Q: The target is the proteolytic subunit of the ATP-dependent Clp protease from Rhizobiaceae: MATAYIYFGRPINLDTSTSFMKAVHTLMGQNGGKLSNGEPAYLWDTLRVSIASGGGDVVAGFALYNEMTSTDVTFHTHNAAAVDSVALLPFLAGIRRTASRYSGFLLHQMTWTFPFTGQTRTQIADVTGWLGNYDHVMAQVIAERTDISFDDAQLMMRNGANLTPQQALECGVIHAIENPTKPRDAATWQV

The starting binder is a nanobody: QVQLQESGGGLVQAGGSLRLSCAASGTTLRNYRAGWYRQAPGKEREFVATIWSKLLTLYADSVKGRFTISRDNAKNTVYLQMNSLKPEDTAVYYCAVGPRSVKEFEYWGQGTQVTVSS

Here is the predicted structure of the unmutated complex.
Amino acid sequence: MATAYIYFGRPINLDTSTSFMKAVHTLMGQNGGKLSNGEPAYLWDTLRVSIASGGGDVVAGFALYNEMTSTDVTFHTHNAAAVDSVALLPFLAGIRRTASRYSGFLLHQMTWTFPFTGQTRTQIADVTGWLGNYDHVMAQVIAERTDISFDDAQLMMRNGANLTPQQALECGVIHAIENPTKPRDAATWQV
Amino acid sequence: QVQLQESGGGLVQAGGSLRLSCAASGTTLRNYRAGWYRQAPGKEREFVATIWSKLLTLYADSVKGRFTISRDNAKNTVYLQMNSLKPEDTAVYYCAVGPRSVKEFEYWGQGTQVTVSS
Repeated sequence: MATAYIYFGRPINLDTSTSFMKAVHTLMGQNGGKLSNGEPAYLWDTLRVSIASGGGDVVAGFALYNEMTSTDVTFHTHNAAAVDSVALLPFLAGIRRTASRYSGFLLHQMTWTFPFTGQTRTQIADVTGWLGNYDHVMAQVIAERTDISFDDAQLMMRNGANLTPQQALECGVIHAIENPTKPRDAATWQV
Repeated sequence: QVQLQESGGGLVQAGGSLRLSCAASGTTLRNYRAGWYRQAPGKEREFVATIWSKLLTLYADSVKGRFTISRDNAKNTVYLQMNSLKPEDTAVYYCAVGPRSVKEFEYWGQGTQVTVSS
């Protein structure tokens, strides 16, 4: 079985999520083809994604999750240092999830940056509703992909839970603590 | 067959403390998460605390800072230390456990009464 390696070490936003999905689609387009010499051009049945990200834009994060879970490709995701907030979304899309010993996970509620200009009561209420909806869906994803219940996910997010790799293993955020060895000649892609 | 027996309930003055114990038999709790719930007369059963590990504990807002959940795997027992008790804490307290891979608690104790007088 062949594995292609992708490194995602950037904030989650429109540009980085688009670049990641372009890398995925490029690798998928190579699958099953042949090189000019007749050798198989691909053999990736698994994409291993190492992630080190503090999060970013919630819409881009959900777009990544939805796209990754809609493909026919198997994703293995790895926490290389930090998988925080919105970055949990592409991480949780992996069916096999791992973390390095010296890494961590941060769960917290979604945030909104207010401008310095005045805000009406209705504008504040709209933001509160928007944040509540995304907090709900994030807790739903956590509950669907891990051993954490929906209610516990909401409480962890409210409390700003920091999970060590051991704690992440205990609640099903990851399946193993390991530092995977990348073969020297392995195909690699950067986002 | 897994059985849970709560103990340590009773009558206590407001501001006092109680320690509830939940002893498990029929399995080892090593691979289980555990929790405490309570039910006051005429009310729905409500969440109090959950323990996933020594350092991964969760509390309801109404008890945070006053209650501490803990466990002793060697004694196969889960504890709830309740400090600064209020009349609002009066309820039957239930211990619950379930495998970490199962989101809902599979096993429940029969409950122990805690009554906080003013």

How does it sit on the target?

A: All binding effects here are estimated from modeled structures, without experimental testing. Numbering is sequential along each chain, not by an antibody scheme.

In CDR2, W52 rests on target D147, I148, E170 and C171 and hydrogen-bonds to D152. Binder S53 hydrogen-bonds to target E170, and L55 has a backbone bond to Q167. Binder L56 and L58 both lie against target M156. Framework F47 and K64 meet target L155 and N159, while K103 in CDR3 reaches the target's loop around T146.

Q: Should L58M/R100Y be considered a downgrade from this starting reference?

A: Yes, a large predicted downgrade. Binder L58 lies against target D152 and M156, while R100 only grazes D147 and E170. The mutant has no reliable placement, and the two mutations' effects cannot be separated.

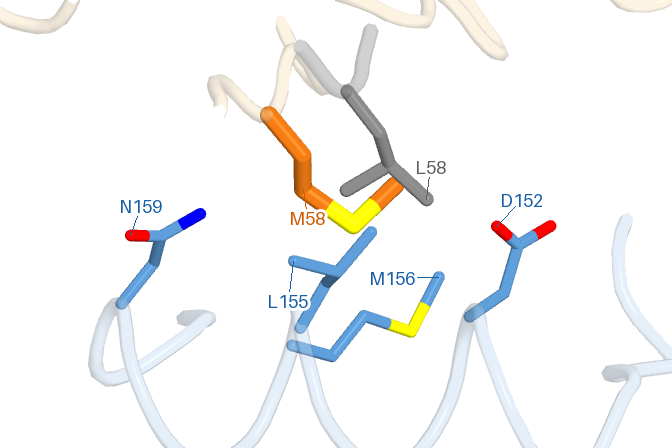
L58M beside target D152, L155, M156 and N159, with the old side chain gray, the new one orange and target residues blue. Each close-up shows one of several predicted models, with close polar atoms joined by dashes; the text counts only contacts that most of the models share.

Q: Will K103S let the binder engage the target more strongly?

A: No, it is expected to engage far less strongly. The lysine hydrogen-bonds to the backbone of target A143 and T146 and lies along D147, I148 and S149. Serine probably lacks the reach to do either, and no dependable pose emerges.

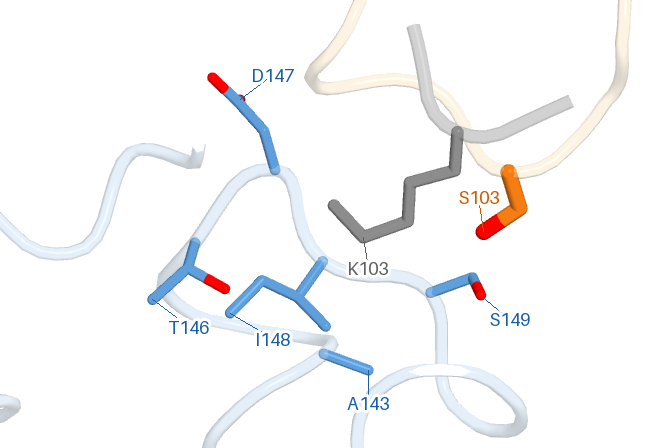
K103S overlaid on the earlier pose, with target A143 and T146 through S149.

Q: How does L58Q/Y59L alter the way the binder recognizes the target?

A: Predicted recognition worsens sharply, leaving the binding mode uncertain. Glutamine puts a polar amide where leucine covers target M156, which may be costly. However, binder Y59, which brushes target L155, changes too and could share the blame.

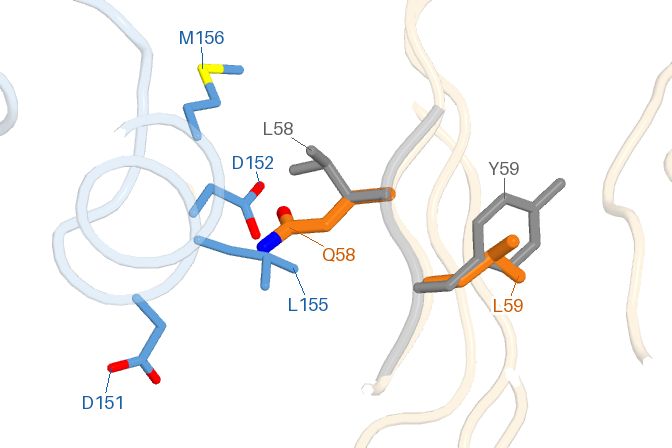
L58Q/Y59L overlaid on the earlier pose, with target D151, D152, L155 and M156.

Q: Is S101G a step down from the reference?

A: Yes, a predicted step down. Binder S101 hardly meets target D147, so contacts explain little. Glycine might loosen CDR3, but the mutant's pose is too uncertain to tell.

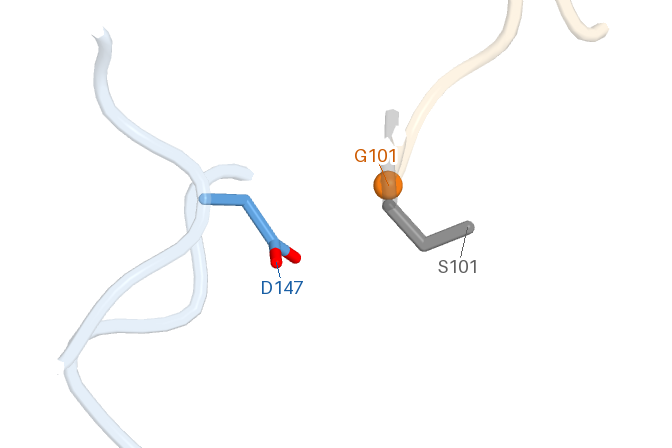
S101G near target D147.

Q: Will R100M give a stronger hold?

A: No, the modeled hold is much weaker, with no settled pose. Although the CDR3 arginine only skims target D147 and E170, both are acidic. Its positive charge may supply an attraction that neutral methionine, like the earlier tyrosine, cannot.

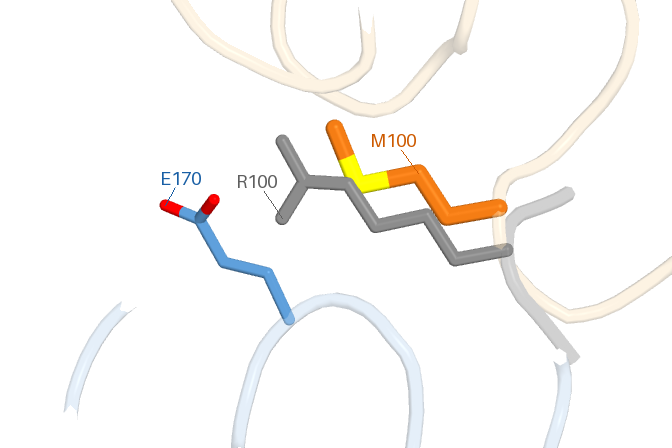
R100M near target E170.

Q: What does L58I/K103D do to recognition?

A: Computed recognition is far worse, and the binder cannot be placed with confidence. Aspartate would forfeit lysine's bonds to the target backbone and bring negative charge near target D147. Isoleucine's different branching beside target M156 may also matter.

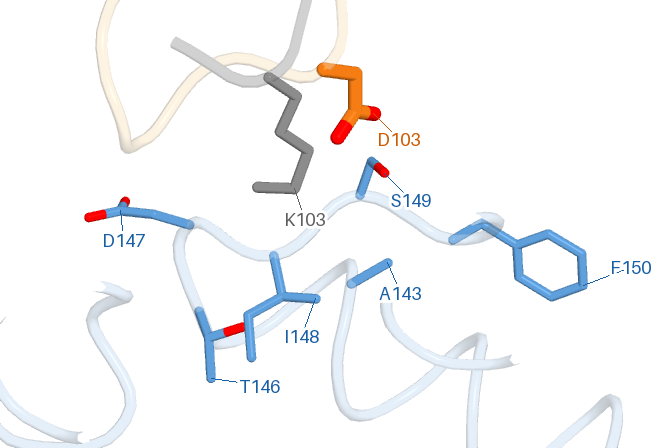
K103D overlaid on the earlier pose, with target A143 and T146 through F150.

Q: Does L56Q/K103A count as a downgrade?

A: Yes, a large one in the prediction, which yields no trustworthy pose. Binder L56, which rests on target M156 and Q167, turns polar, and alanine is too short to mimic K103. Given K103S, losing the lysine could be enough.

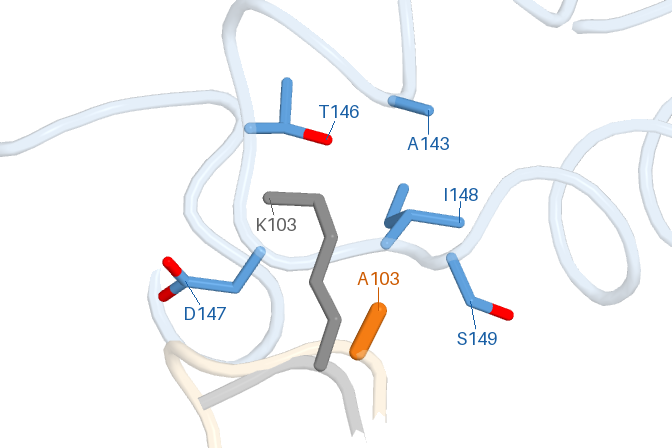
K103A overlaid on the earlier pose, with target A143 and T146 through S149.

Q: Will L56Y make the binder engage more strongly?

A: No, far less strongly by prediction. The mutant's contacts are unresolved, but a rigid aromatic ring may be too bulky for leucine's place against target M156 and Q167.

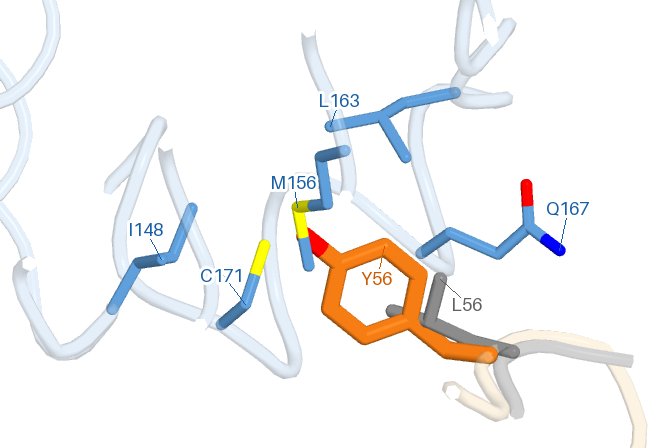
L56Y overlaid on the earlier pose, with target I148, M156, L163, Q167 and C171.

Q: How does L58F affect recognition?

A: Modeled recognition worsens greatly, with no convincing placement. Phenylalanine is still hydrophobic, which suggests that leucine's size and shape matter against target D152 and M156.

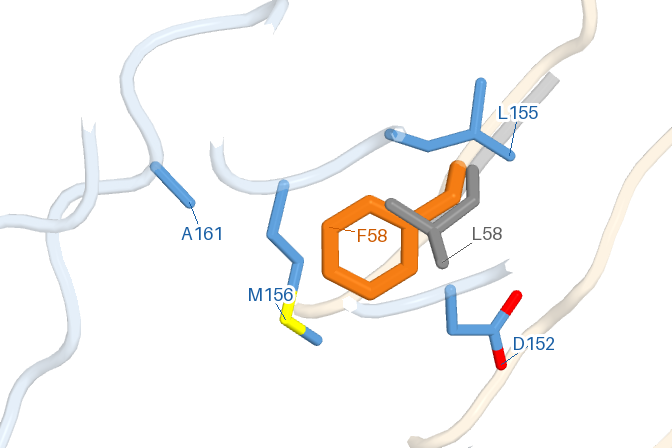
L58F beside target D152, L155, M156 and A161.

Q: Should we regard L56M as a downgrade?

A: Yes, a predicted downgrade, though milder than L56Y. The pose is again uncertain. Flexible methionine may adapt to target M156 and Q167 better than tyrosine, without reproducing leucine's branched fit.

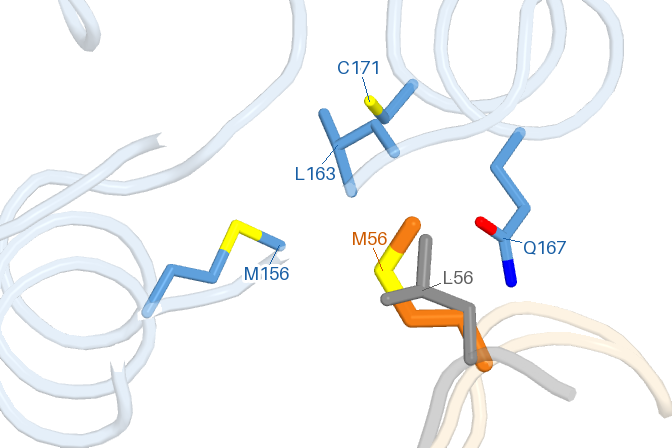
L56M beside target M156, L163, Q167 and C171.

Q: Will S53G strengthen engagement?

A: Yes, predicted engagement is much stronger, and this mutant becomes the reference. Serine's hydrogen bond to target E170 gives way to backbone bonds from binder G53 and K54. Binder W52 loses its hydrogen bond to target D152 but settles against D152 and M156, and L55 loses its backbone bond to Q167. Glycine plausibly lets CDR2 turn its backbone toward the glutamate.

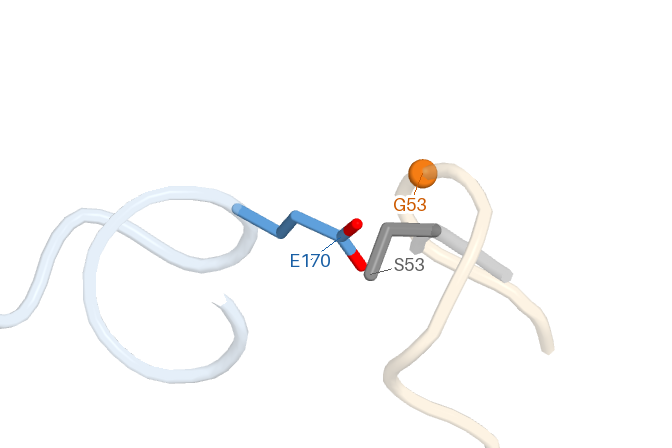
S53G beside target E170, with the earlier binder overlaid on the new pose.

Q: How does W52Y/G98R change recognition?

A: Predicted recognition improves, and both mutations carry forward. Binder Y52 hydrogen-bonds to target D152 and the S149 backbone, where the reference's tryptophan offers only packing. In CDR3, R98 bonds to the backbone of target D147, whereas glycine has no lasting contact.

Elsewhere, binder R33 gains a salt bridge to target D147 and a bond to the E170 backbone, and L55 regains its bond to Q167. Binder G53 loses its bond to E170, while L58 and K103 slip off target L155 and S149, respectively. The added polar contacts probably outweigh these losses, but neither mutation can be credited alone.

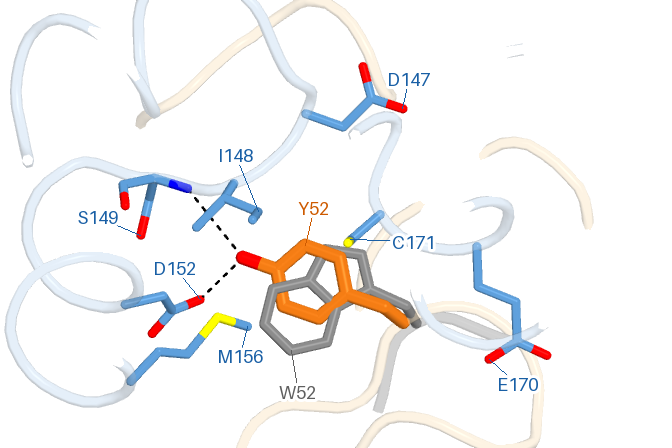
W52Y among target D147, I148, S149, D152, M156, E170 and C171.

Q: Is R33H/L55T a downgrade from that reference?

A: No, a predicted upgrade, and it becomes the new reference. In CDR1, H33 gives up arginine's salt bridge to target D147 and its bond to E170, instead resting on D147 and hydrogen-bonding to it. Binder T55 drops leucine's contacts with target Q166 and Q167, keeps those with E170, and adds a side-chain hydrogen bond there, as suits a hydroxyl beside a carboxylate.

Binder T50 now presses against target D152, Y52 trades packing on E170 for M156, and R100 bonds to the target's L169 backbone. Either mutation, or both, could be responsible.

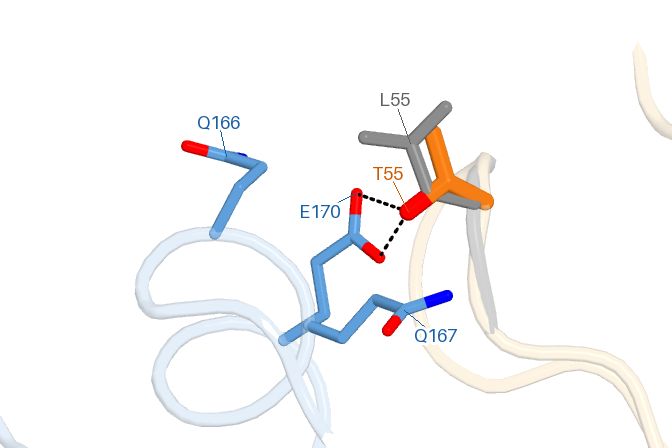
L55T beside target Q166, Q167 and E170.

Q: Will K54V/E106F let the binder hold more strongly?

A: No, it is expected to hold about as strongly, so the reference stays. Binder position 54 bonds to target E170 through its backbone, which valine preserves. Binder position 106 makes no consistent contact as either glutamate or phenylalanine.

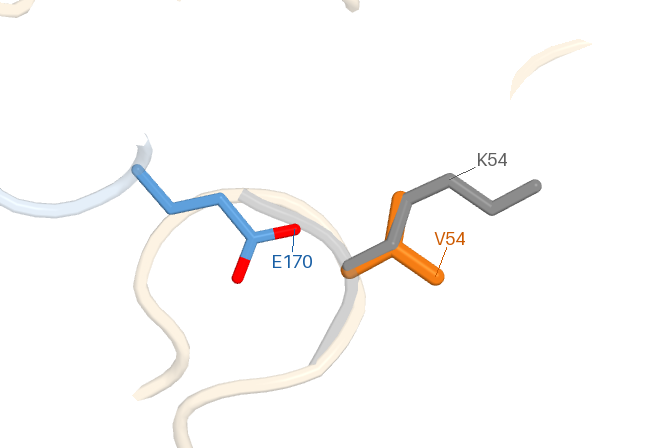
K54V beside target E170.

Q: What happens to recognition with T55S/R98E?

A: It worsens in the prediction, and neither mutation is kept. Binder S55 retains the hydrogen bonds to target E170 and adds a backbone bond to Q167, but loses threonine's packing. E98 loses arginine's bond to the target D147 backbone. Binder R100 also loses its salt bridge and packing with D147, and L56 its backbone bond to E170, though K103 gains a bond to the target's I148 backbone. Repulsion between E98 and this acidic patch is plausible, but is not isolated here.

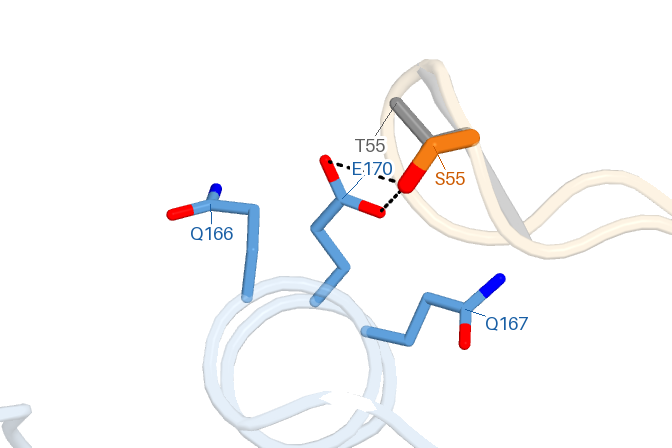
T55S beside target Q166, Q167 and E170.

Q: Which design is best overall?

A: The one carrying R33H/W52Y/S53G/L55T/G98R, which is predicted to be far better than the start and has a confidently modeled interface: QVQLQESGGGLVQAGGSLRLSCAASGTTLRNYHAGWYRQAPGKEREFVATIYGKTLTLYADSVKGRFTISRDNAKNTVYLQMNSLKPEDTAVYYCAVRPRSVKEFEYWGQGTQVTVSS

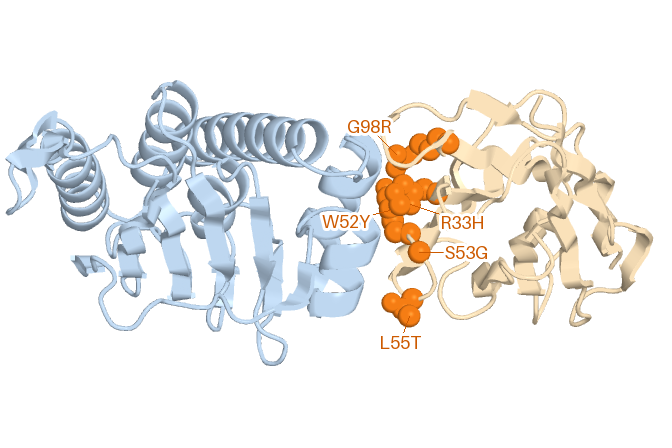
The final complex, with the target pale blue, the binder pale orange and side chains that differ from the start as orange spheres.

Q: What does this target want from a binder?

A: The predictions favor hydrogen-bond donors and positive charge facing target D147, D152 and E170, with closely fitted hydrophobic groups around M156. On the binder, that means leucines at 56 and 58, F47 against target L155, and long basic side chains at 100 and 103 for the loop around target D147. Glycine at 53 is the clearest single gain, apparently by helping the CDR2 backbone hold target E170. Binder Y52 with R98, and H33 with T55, are favored as pairs that supply hydrogen bonds.

The predictions argue against aromatic rings at binder 56 or 58, methionine at 56, glycine at 101 and removal of R100 or K103. They probably also disfavor acidic side chains facing target D147.